# Reading a modelled minibinder interface on a polyketide cyclase-like protein, mutation by mutation

The target is a polyketide cyclase / dehydrase and lipid transport family protein from Microbacteriaceae, and the binder is a 90-residue minibinder.

Target sequence: MIEIARVTRTSTAPGSRFFERWCDLPSHPEWAPSMEYFVLDGPFALGATGRSRAVGGAETRFTVTRVGPGWSYADTTDLDGASLTVLHEAVDGEHGTTVTLTGLLDGDPAAVPGEALRVAFERDLESLTALLESVSPA

Starting binder sequence: MSLREKIEEFEERSRPRDFFRSEEGAKALLEFARQTANLLARRAAQGKDTREAREAFRKIKERAEESGREKLVRRFNFHYRFVIFLSAFN

The predicted pose of the binder on its target:
Amino acid sequence: MIEIARVTRTSTAPGSRFFERWCDLPSHPEWAPSMEYFVLDGPFALGATGRSRAVGGAETRFTVTRVGPGWSYADTTDLDGASLTVLHEAVDGEHGTTVTLTGLLDGDPAAVPGEALRVAFERDLESLTALLESVSPA
Amino acid sequence: MSLREKIEEFEERSRPRDFFRSEEGAKALLEFARQTANLLARRAAQGKDTREAREAFRKIKERAEESGREKLVRRFNFHYRFVIFLSAFN
């Protein structure tokens, strides 16, 4: 498994609010305009499966592969000969919350364009951070 | 080589109707898609235009679909999503 992208950003919003949004999969299009939909096959939980589709892309299958209550979420997407895991982390600290998205690839190195993924992570995180910082603290 | 020249060269290379039906052509398609999506990411980060690349990806997608290789098309479309996504923020 190889790291192909990593983006880090600081936020004044608490990590638990990032966690809540990441785990609310059907709501992702509200802040990630690249996503057409996320659909779960059943209740949200570690090991839950579903389908997702980005605008302009094809439907893919994913599995929820990490749930750290209040701070961490990961999903793993099947890419036919490769898998992409996106690790989401939000760690509260002295100077605000450190929010990190990490892309981990297993299998065919040609399956995901790492530089493009990094820029996509930057855009998604910029959007989510702005959303969470523009509303009242919980 | 400029992004335009890279796209034009690959479009010319991929014109034979059976190009993507070969394993060599399939591998070439995916490497082209990966490299071009990475170049487009740099252009989008700089606020530069991505429309030419989107049109090129659309044309090449249509040729790949004609190959009948469903897994190849799914993998190409995964790269194409980044072109669409990056364009939404410019």

Everything said here about structure or binding was computed, not measured at the bench.

The site centres on the target's helix from Gly114 to Arg123 and the loop leading into it, Asp108 to Pro113. Around these lie Ser34, the stretch from Ala54 to Ala58, and Leu79 with Asp80. The surface is mixed: small and greasy at Ala116, Leu117, Val119 and Ala120, but charged at Glu115, Arg118, Glu122 and Arg123.

The binder meets it with two helices. From helix 2, Arg34, Ala37, Asn38 and Ala41 lay along the loop and the start of the target's helix. From helix 4, Phe78, His79, Phe82, Phe85 and Leu86 supplied most of the bulk, while Arg74 and Arg75 formed salt bridges with the target's Asp80 and Asp108. Each trial below changed one binder residue in the best design so far.

## 1. Trial 1: Ala45→Glu

Binder residue 45 sits on helix 2, near the target's Arg118, Val119, Glu122 and Arg123. The original alanine made only marginal contact with Arg123.

Following Ala45→Glu, the complex with the target is predicted to be much more stable. The mutation was kept, giving a new best design so far.

In the model, Glu45 formed a salt bridge with the target's Arg118 and rested on Val119, although it also came close to the like-charged Glu122. The likely reason for the gain is the new pairing of opposite charges, which seems to outweigh that repulsion.

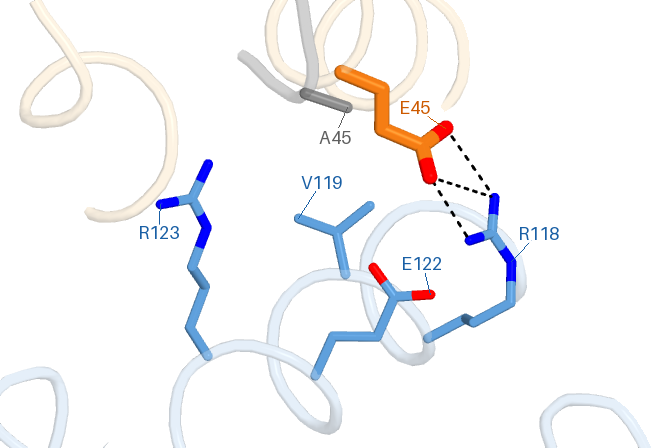
Close-up of Ala45→Glu, with the old side chain in gray, the new one in orange and the target's Arg118, Val119, Glu122 and Arg123 in blue. Throughout, dashed lines are the polar contacts of just the one model drawn; the text goes by what most predictions agree on, which may be fewer bonds.

## 2. Trial 2: Ala41→Lys

Ala41 is also on helix 2, one turn before the new Glu45. Its small side chain sat against the target's Glu115, Ala116 and Val119.

In silico, Ala41→Lys should lower affinity for the target by a wide margin. The mutation was dropped, and the Glu45 design remained the best design so far.

The model gave no trustworthy placement for this variant, so its new contacts can't be read. Lysine is much larger than alanine, and a plausible inference is that this close-fitting spot has no room for it, even with the acidic Glu115 nearby.

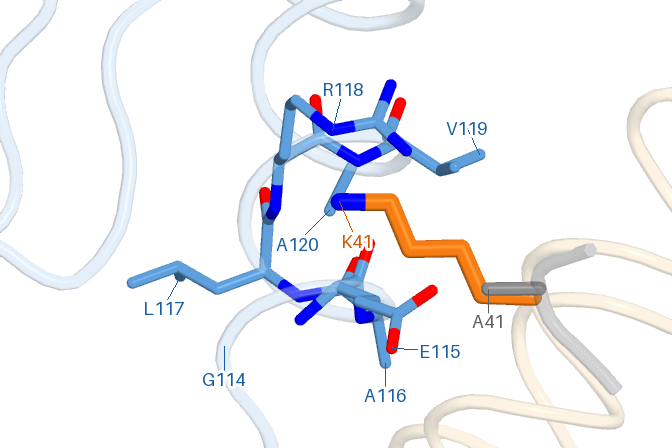
Close-up of Ala41→Lys, the variant laid onto the earlier design's pose, with the target's Gly114 to Ala120 drawn.

## 3. Trial 3: Asn38→Leu

Asn38, on helix 2, did two jobs. It lay against the target's Pro113 and Glu115, and its side chain hydrogen-bonded to the backbone of Glu115 and Ala116.

Under Asn38→Leu, predicted affinity for the target goes down sharply. The best design so far kept its asparagine.

Again the variant had no reliable pose, so there are no new contacts to report. Leucine is similar in size to asparagine but cannot hydrogen-bond through its side chain, so the loss of those backbone hydrogen bonds is the likeliest explanation.

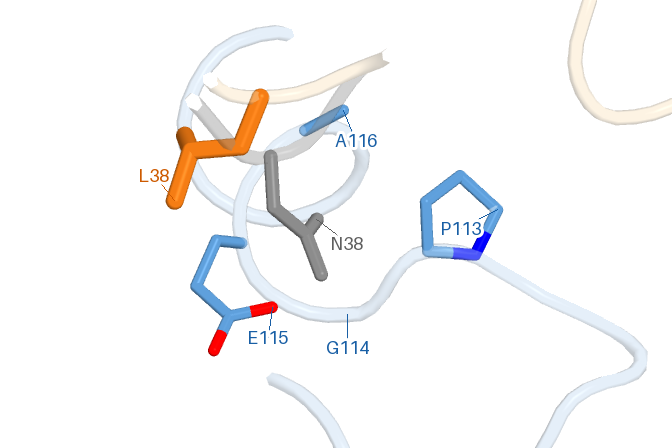
Close-up of Asn38→Leu, with the target's Pro113, Gly114, Glu115 and Ala116 drawn.

## 4. Trial 4: Phe78→Trp

Phe78 is on helix 4, where its ring rested on the target's Leu79 and Val112.

QC pass | mut Phe78→Trp | predicted affinity flag: DOWN, with a large drop. The mutation was not carried forward.

The larger tryptophan kept both of those contacts and added the target's Thr60 and Leu84. Elsewhere, the binder's Arg42 lost its contact with the target's Glu115. More contacts did not mean a better prediction here. The extra bulk may have fitted at a cost, but the contacts don't show one directly.

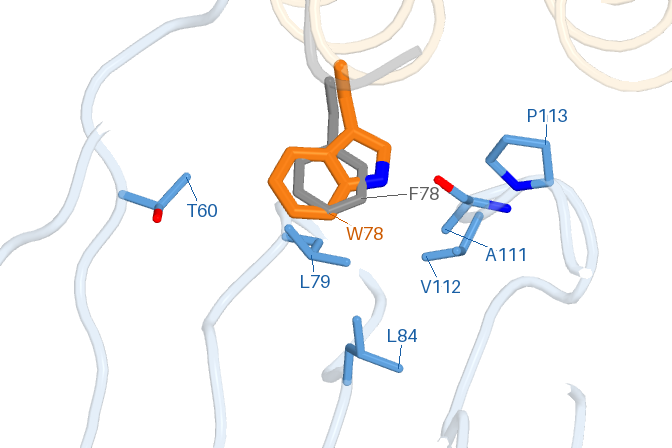
Close-up of Phe78→Trp, with the target's Thr60, Leu79, Leu84, Ala111, Val112 and Pro113 drawn.

## 5. Trial 5: Phe82→Trp

Phe82, one turn further along helix 4, sat against the target's Pro113, Ala116 and Leu117, where the loop runs into the helix.

Following Phe82→Trp, the complex with the target is predicted to be much less stable. Phe82 stayed in the best design so far.

Trp82 touched the same three target residues, and the only listed loss was again Arg42 against Glu115. The contacts therefore explain little. Tryptophan's greater size may be a poor match for this spot, but that is a guess.

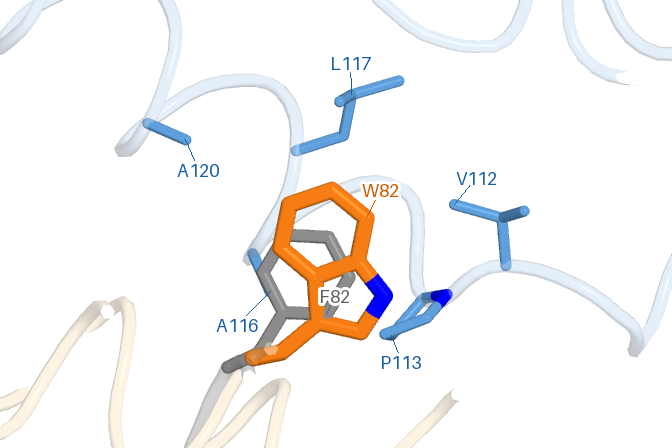
Close-up of Phe82→Trp, with the target's Val112, Pro113, Ala116, Leu117 and Ala120 drawn.

## 6. Trial 6: Glu45→Gln

This trial returned to position 45 on helix 2. Glu45 held a salt bridge with the target's Arg118 and rested on Val119, with the acidic Glu122 close by.

In silico, Glu45→Gln should lower affinity for the target considerably. Glutamate was retained.

Gln45 still lay on Val119 and gained a hydrogen bond to Glu122, but the salt bridge with Arg118 was gone. The two side chains are nearly the same size and differ mainly in charge, so the negative charge itself is probably what matters.

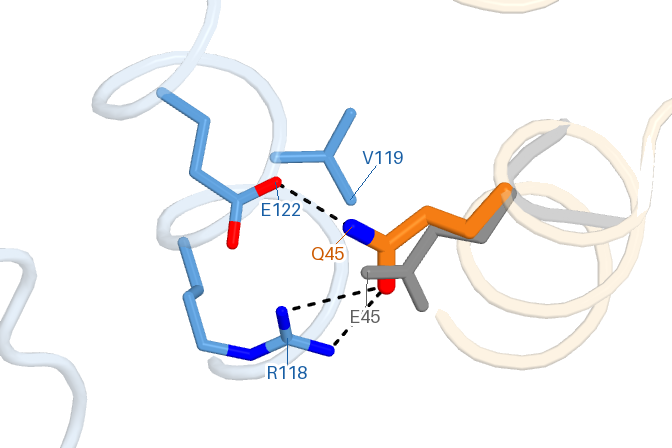
Close-up of Glu45→Gln, with the target's Arg118, Val119 and Glu122 drawn.

## 7. Trial 7: Arg34→Tyr

Arg34, near the start of helix 2, lay along the target's Ala110 and Pro113.

Under Arg34→Tyr, predicted affinity for the target goes down, though less steeply than in the large drops above. Arg34 stayed.

Tyr34 kept both neighbours and also reached Val112, while the binder's Arg42 lost its contact with Glu115. The local contacts don't account for the decline. One possibility is that arginine's positive charge helps beside a loop that includes Asp108, although no direct pairing was seen.

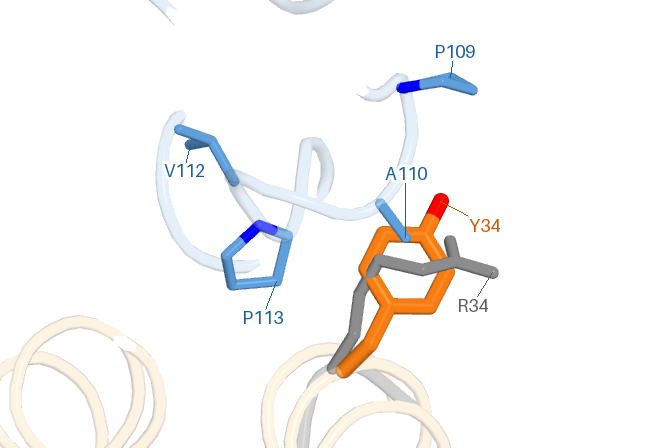
Close-up of Arg34→Tyr, with the target's Pro109, Ala110, Val112 and Pro113 drawn.

## 8. Trial 8: His79→Phe

His79, on helix 4, faced the same loop. Its side chain hydrogen-bonded to the backbone of the target's Ala110 and rested on Ala111 and Pro113.

QC pass | mut His79→Phe | predicted affinity flag: UP. The mutation was kept, so the best design so far now carried Glu45 and Phe79.

Phe79 gave up the hydrogen bond but lay against Ala111, Val112 and Pro113. Nearby, the binder's Asn77 and Tyr80 picked up contacts with the target's Gly57 and Gly56. A nonpolar ring probably suits this nonpolar patch better than a polar one.

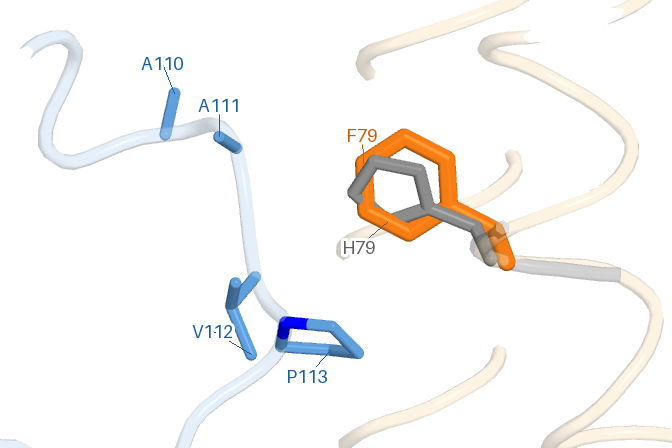
Close-up of His79→Phe, with the target's Ala110, Ala111, Val112 and Pro113 drawn.

## 9. Trial 9: Lys27→Arg

Lys27 is on helix 2 but away from the interface, with no lasting contact to the target.

Following Lys27→Arg, the complex with the target is predicted to be about equally stable. With no clear gain, the best design so far was left as it was.

Arg27 made no steady contact either. Swapping one positively charged residue for another at a position that doesn't touch the target would be expected to change little.

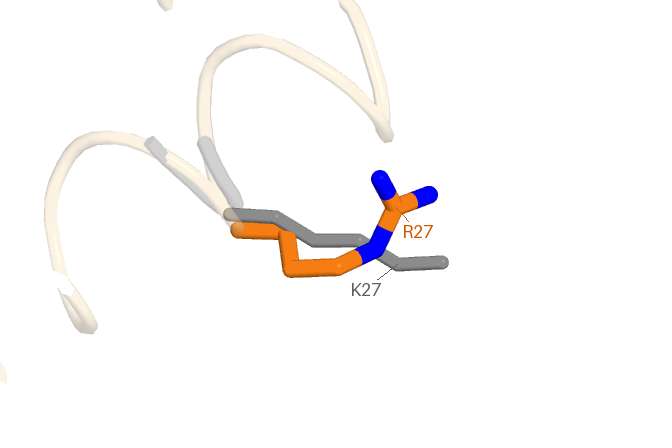
Close-up of Lys27→Arg, with no target residue close enough to be drawn.

## 10. Trial 10: Ala41→Val

This trial went back to Ala41 on helix 2, which sat against the target's Glu115, Ala116 and Val119. Valine is nonpolar like alanine, and only modestly larger.

In silico, Ala41→Val should lower affinity for the target by a large amount. Alanine was kept.

No dependable pose came out for the variant, so its contacts are unknown. Since the uncharged valine fared badly as well as lysine, size looks like the common problem at this position.

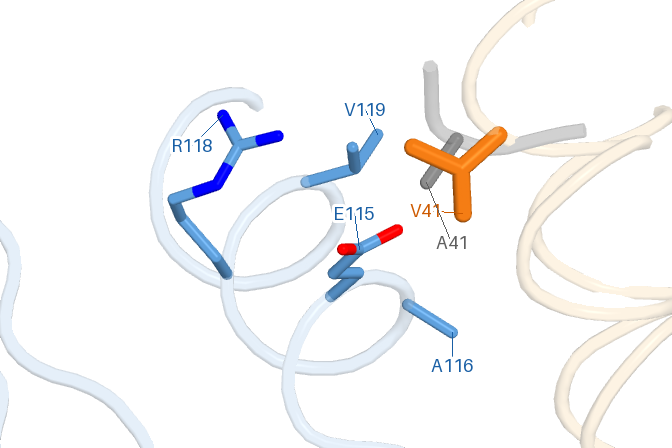
Close-up of Ala41→Val, with the target's Glu115, Ala116, Arg118 and Val119 drawn.

## 11. Trial 11: Arg34→Ala

Arg34 was changed again, this time to a residue with almost no side chain. The arginine still lay along the target's Ala110 and Pro113.

Under Arg34→Ala, predicted affinity for the target goes down sharply. Arg34 remained in place.

Ala34 only grazed Ala110 and Pro113. On helix 4, Asn77 and Tyr80 lost their contacts with Gly57 and Gly56, while Ile84 gained one with Gly56. The lost reach of the long arginine side chain is a reasonable explanation.

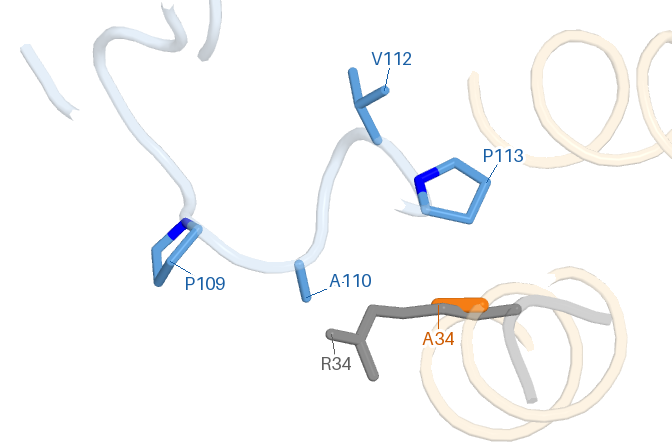
Close-up of Arg34→Ala, with the target's Pro109, Ala110, Val112 and Pro113 drawn.

## 12. Trial 12: Asn38→Tyr

Asn38 still rested on the target's Pro113 and Glu115, with its side chain hydrogen-bonded to the backbone of Glu115 and Ala116. Tyrosine is also able to hydrogen-bond, but is far bulkier.

QC pass | mut Asn38→Tyr | predicted affinity flag: DOWN, with a large drop. Asn38 was kept.

The variant's placement was too uncertain to interpret. Tyrosine's size probably prevents it from standing in for the compact asparagine, despite its polar group.

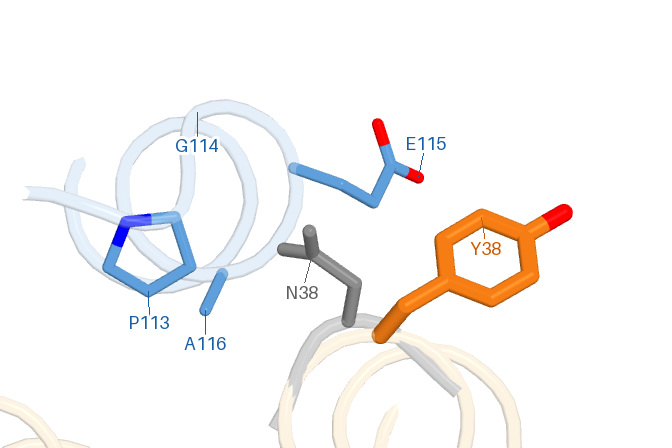
Close-up of Asn38→Tyr, with the target's Pro113, Gly114, Glu115 and Ala116 drawn.

## 13. Trial 13: Phe79→Tyr

Phe79, on helix 4, lay against the target's Ala111, Val112 and Pro113. Tyrosine keeps the ring and adds a hydroxyl.

Following Phe79→Tyr, the complex with the target is predicted to be much less stable. Phenylalanine stayed.

Tyr79 hydrogen-bonded to the backbone of Ala110, as His79 once had, but kept only Pro113 among its former neighbours. The hydrogen bond apparently did not repay the lost nonpolar contact.

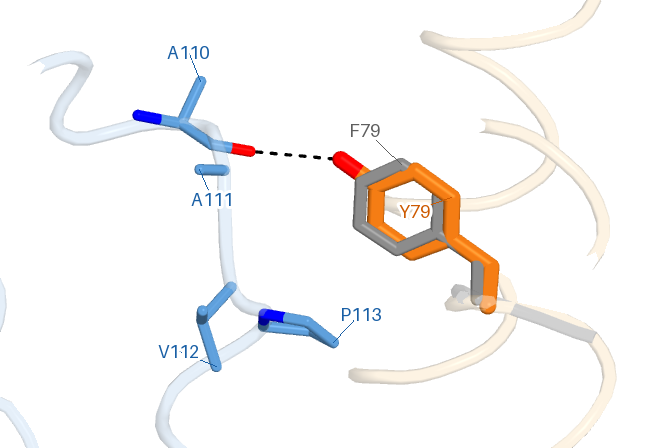
Close-up of Phe79→Tyr, with the target's Ala110, Ala111, Val112 and Pro113 drawn.

## 14. Trial 14: Leu86→Tyr

Leu86, towards the end of helix 4, rested on the target's Val119.

In silico, Leu86→Tyr should lower affinity for the target substantially. Leu86 was retained.

Tyr86 looked busy: it touched Ala116 and Val119 and hydrogen-bonded to the backbone of Ala116 and Ala120. However, the binder's Ala41 lost Glu115, and Asn77 and Tyr80 lost Gly57 and Gly56. The larger, more polar side chain may have disturbed the surrounding fit, which would outweigh its own new contacts.

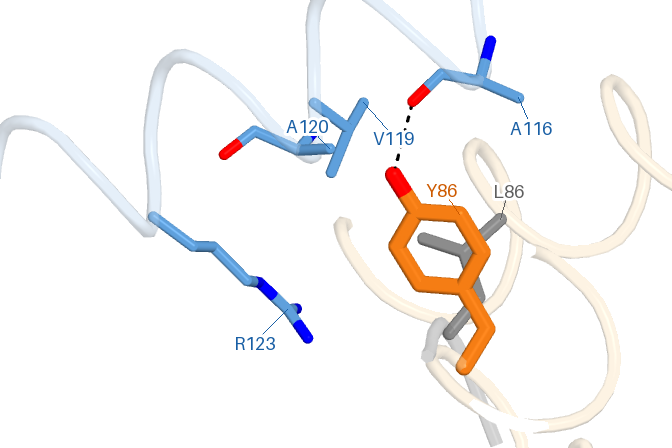
Close-up of Leu86→Tyr, with the target's Ala116, Val119, Ala120 and Arg123 drawn.

## 15. Trial 15: Phe82→Met

Phe82 on helix 4 came up again, still seated against the target's Pro113, Ala116 and Leu117. Methionine is nonpolar too, but flexible and without a ring.

Under Phe82→Met, predicted affinity for the target goes down by a wide margin. Phe82 stayed.

The model could not place this variant with any confidence. Methionine lacks phenylalanine's rigid aromatic ring, which may be what this position needs.

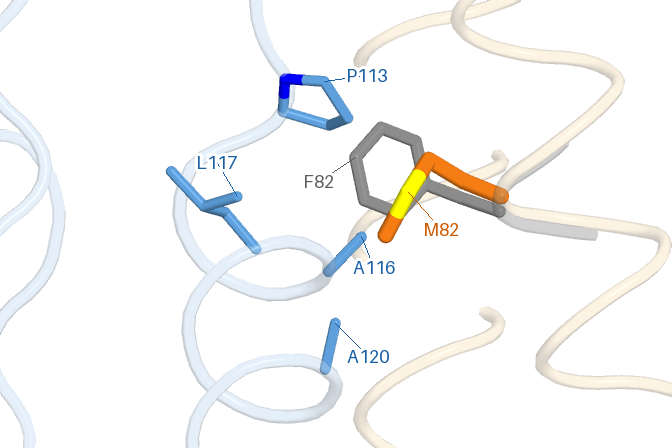
Close-up of Phe82→Met, with the target's Pro113, Ala116, Leu117 and Ala120 drawn.

## 16. Trial 16: Asn77→Ser

Asn77, on helix 4, touched the target's Gly57 in the loop between Val55 and Ala58.

QC pass | mut Asn77→Ser | predicted affinity flag: UP. The mutation was kept, and the best design so far now carried Glu45, Phe79 and Ser77.

Ser77 touched the same glycine, so the contacts don't explain the gain. Serine is smaller and still polar, and may simply sit more easily against this loop.

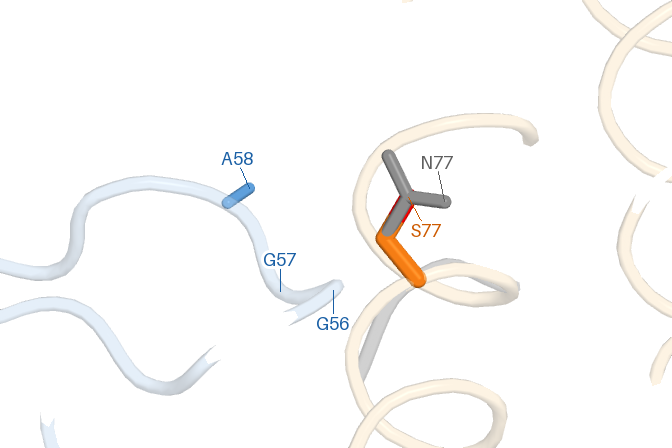
Close-up of Asn77→Ser, with the target's Gly56, Gly57 and Ala58 drawn.

## 17. Trial 17: Phe85→Leu

Phe85, on helix 4, spanned the target's Ser34, Val119, Ala120 and Arg123.

Following Phe85→Leu, the complex with the target is predicted to be less stable. Phe85 was kept.

Leu85 held on to Ala120 alone. The binder's Arg81 exchanged its hydrogen bond to Ser34 for ones to Ser52 and Thr60, while Arg74 and Ser77 lost their contacts with Ala58 and Gly57. The smaller side chain probably covers too little of the target here.

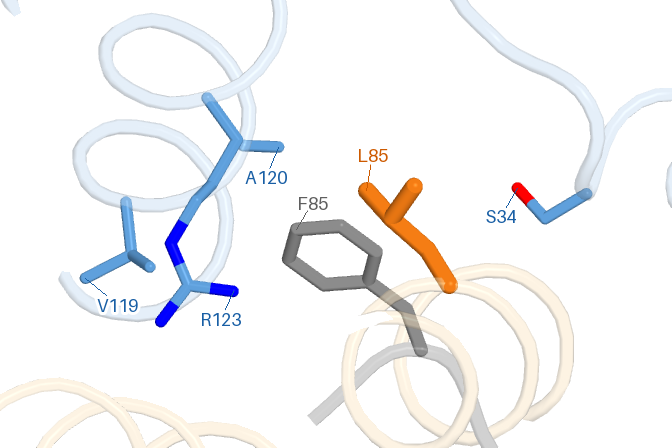
Close-up of Phe85→Leu, with the target's Ser34, Val119, Ala120 and Arg123 drawn.

## The final design

The overall best is the design from trial 16, which differs from the start by Ala45→Glu, Asn77→Ser and His79→Phe. It is predicted to bind far better than the starting design, and its modelled interface is confident.

Final binder sequence: MSLREKIEEFEERSRPRDFFRSEEGAKALLEFARQTANLLARRAEQGKDTREAREAFRKIKERAEESGREKLVRRFSFFYRFVIFLSAFN

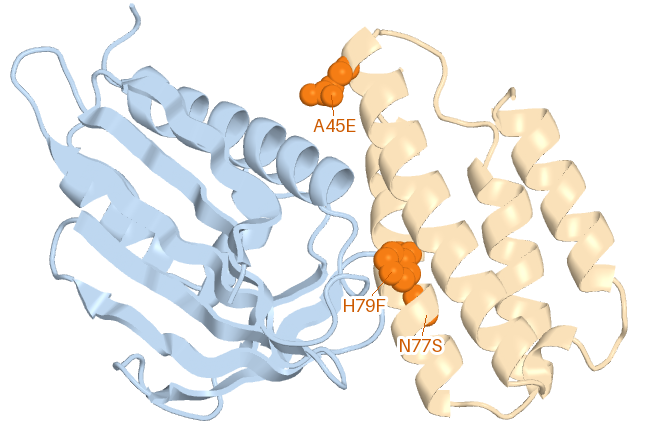
The whole final complex, with the target in pale blue, the binder in pale orange and the side chains that differ from the start as orange spheres.

## What this target wants from a binder

The predictions favor a close-fitting helix 2. Position 41 should stay small, since both valine and lysine were costly. Position 38 favors asparagine, which is compact and able to hydrogen-bond to the target's backbone; neither leucine nor tyrosine replaced it. Position 45 favors a negative charge facing the target's Arg118. Position 34 favors arginine, with alanine worse than tyrosine, though the reason is less clear.

On helix 4, the predictions favor nonpolar side chains of the right shape. Phenylalanine was best of those tried at 78, 79, 82 and 85, and leucine beat tyrosine at 86. At 79, both versions that hydrogen-bonded to Ala110 ranked below plain phenylalanine. Serine was preferred to asparagine at 77, for reasons the contacts leave open.

Arg74 and Arg75 pair with the target's Asp80 and Asp108 in the final model. They were never varied, so keeping them is sensible but untested advice.

What to avoid is adding bulk or hydrogen bonds for their own sake. Tryptophan at 78 and tyrosine at 86 both gained contacts, yet were predicted to bind much worse.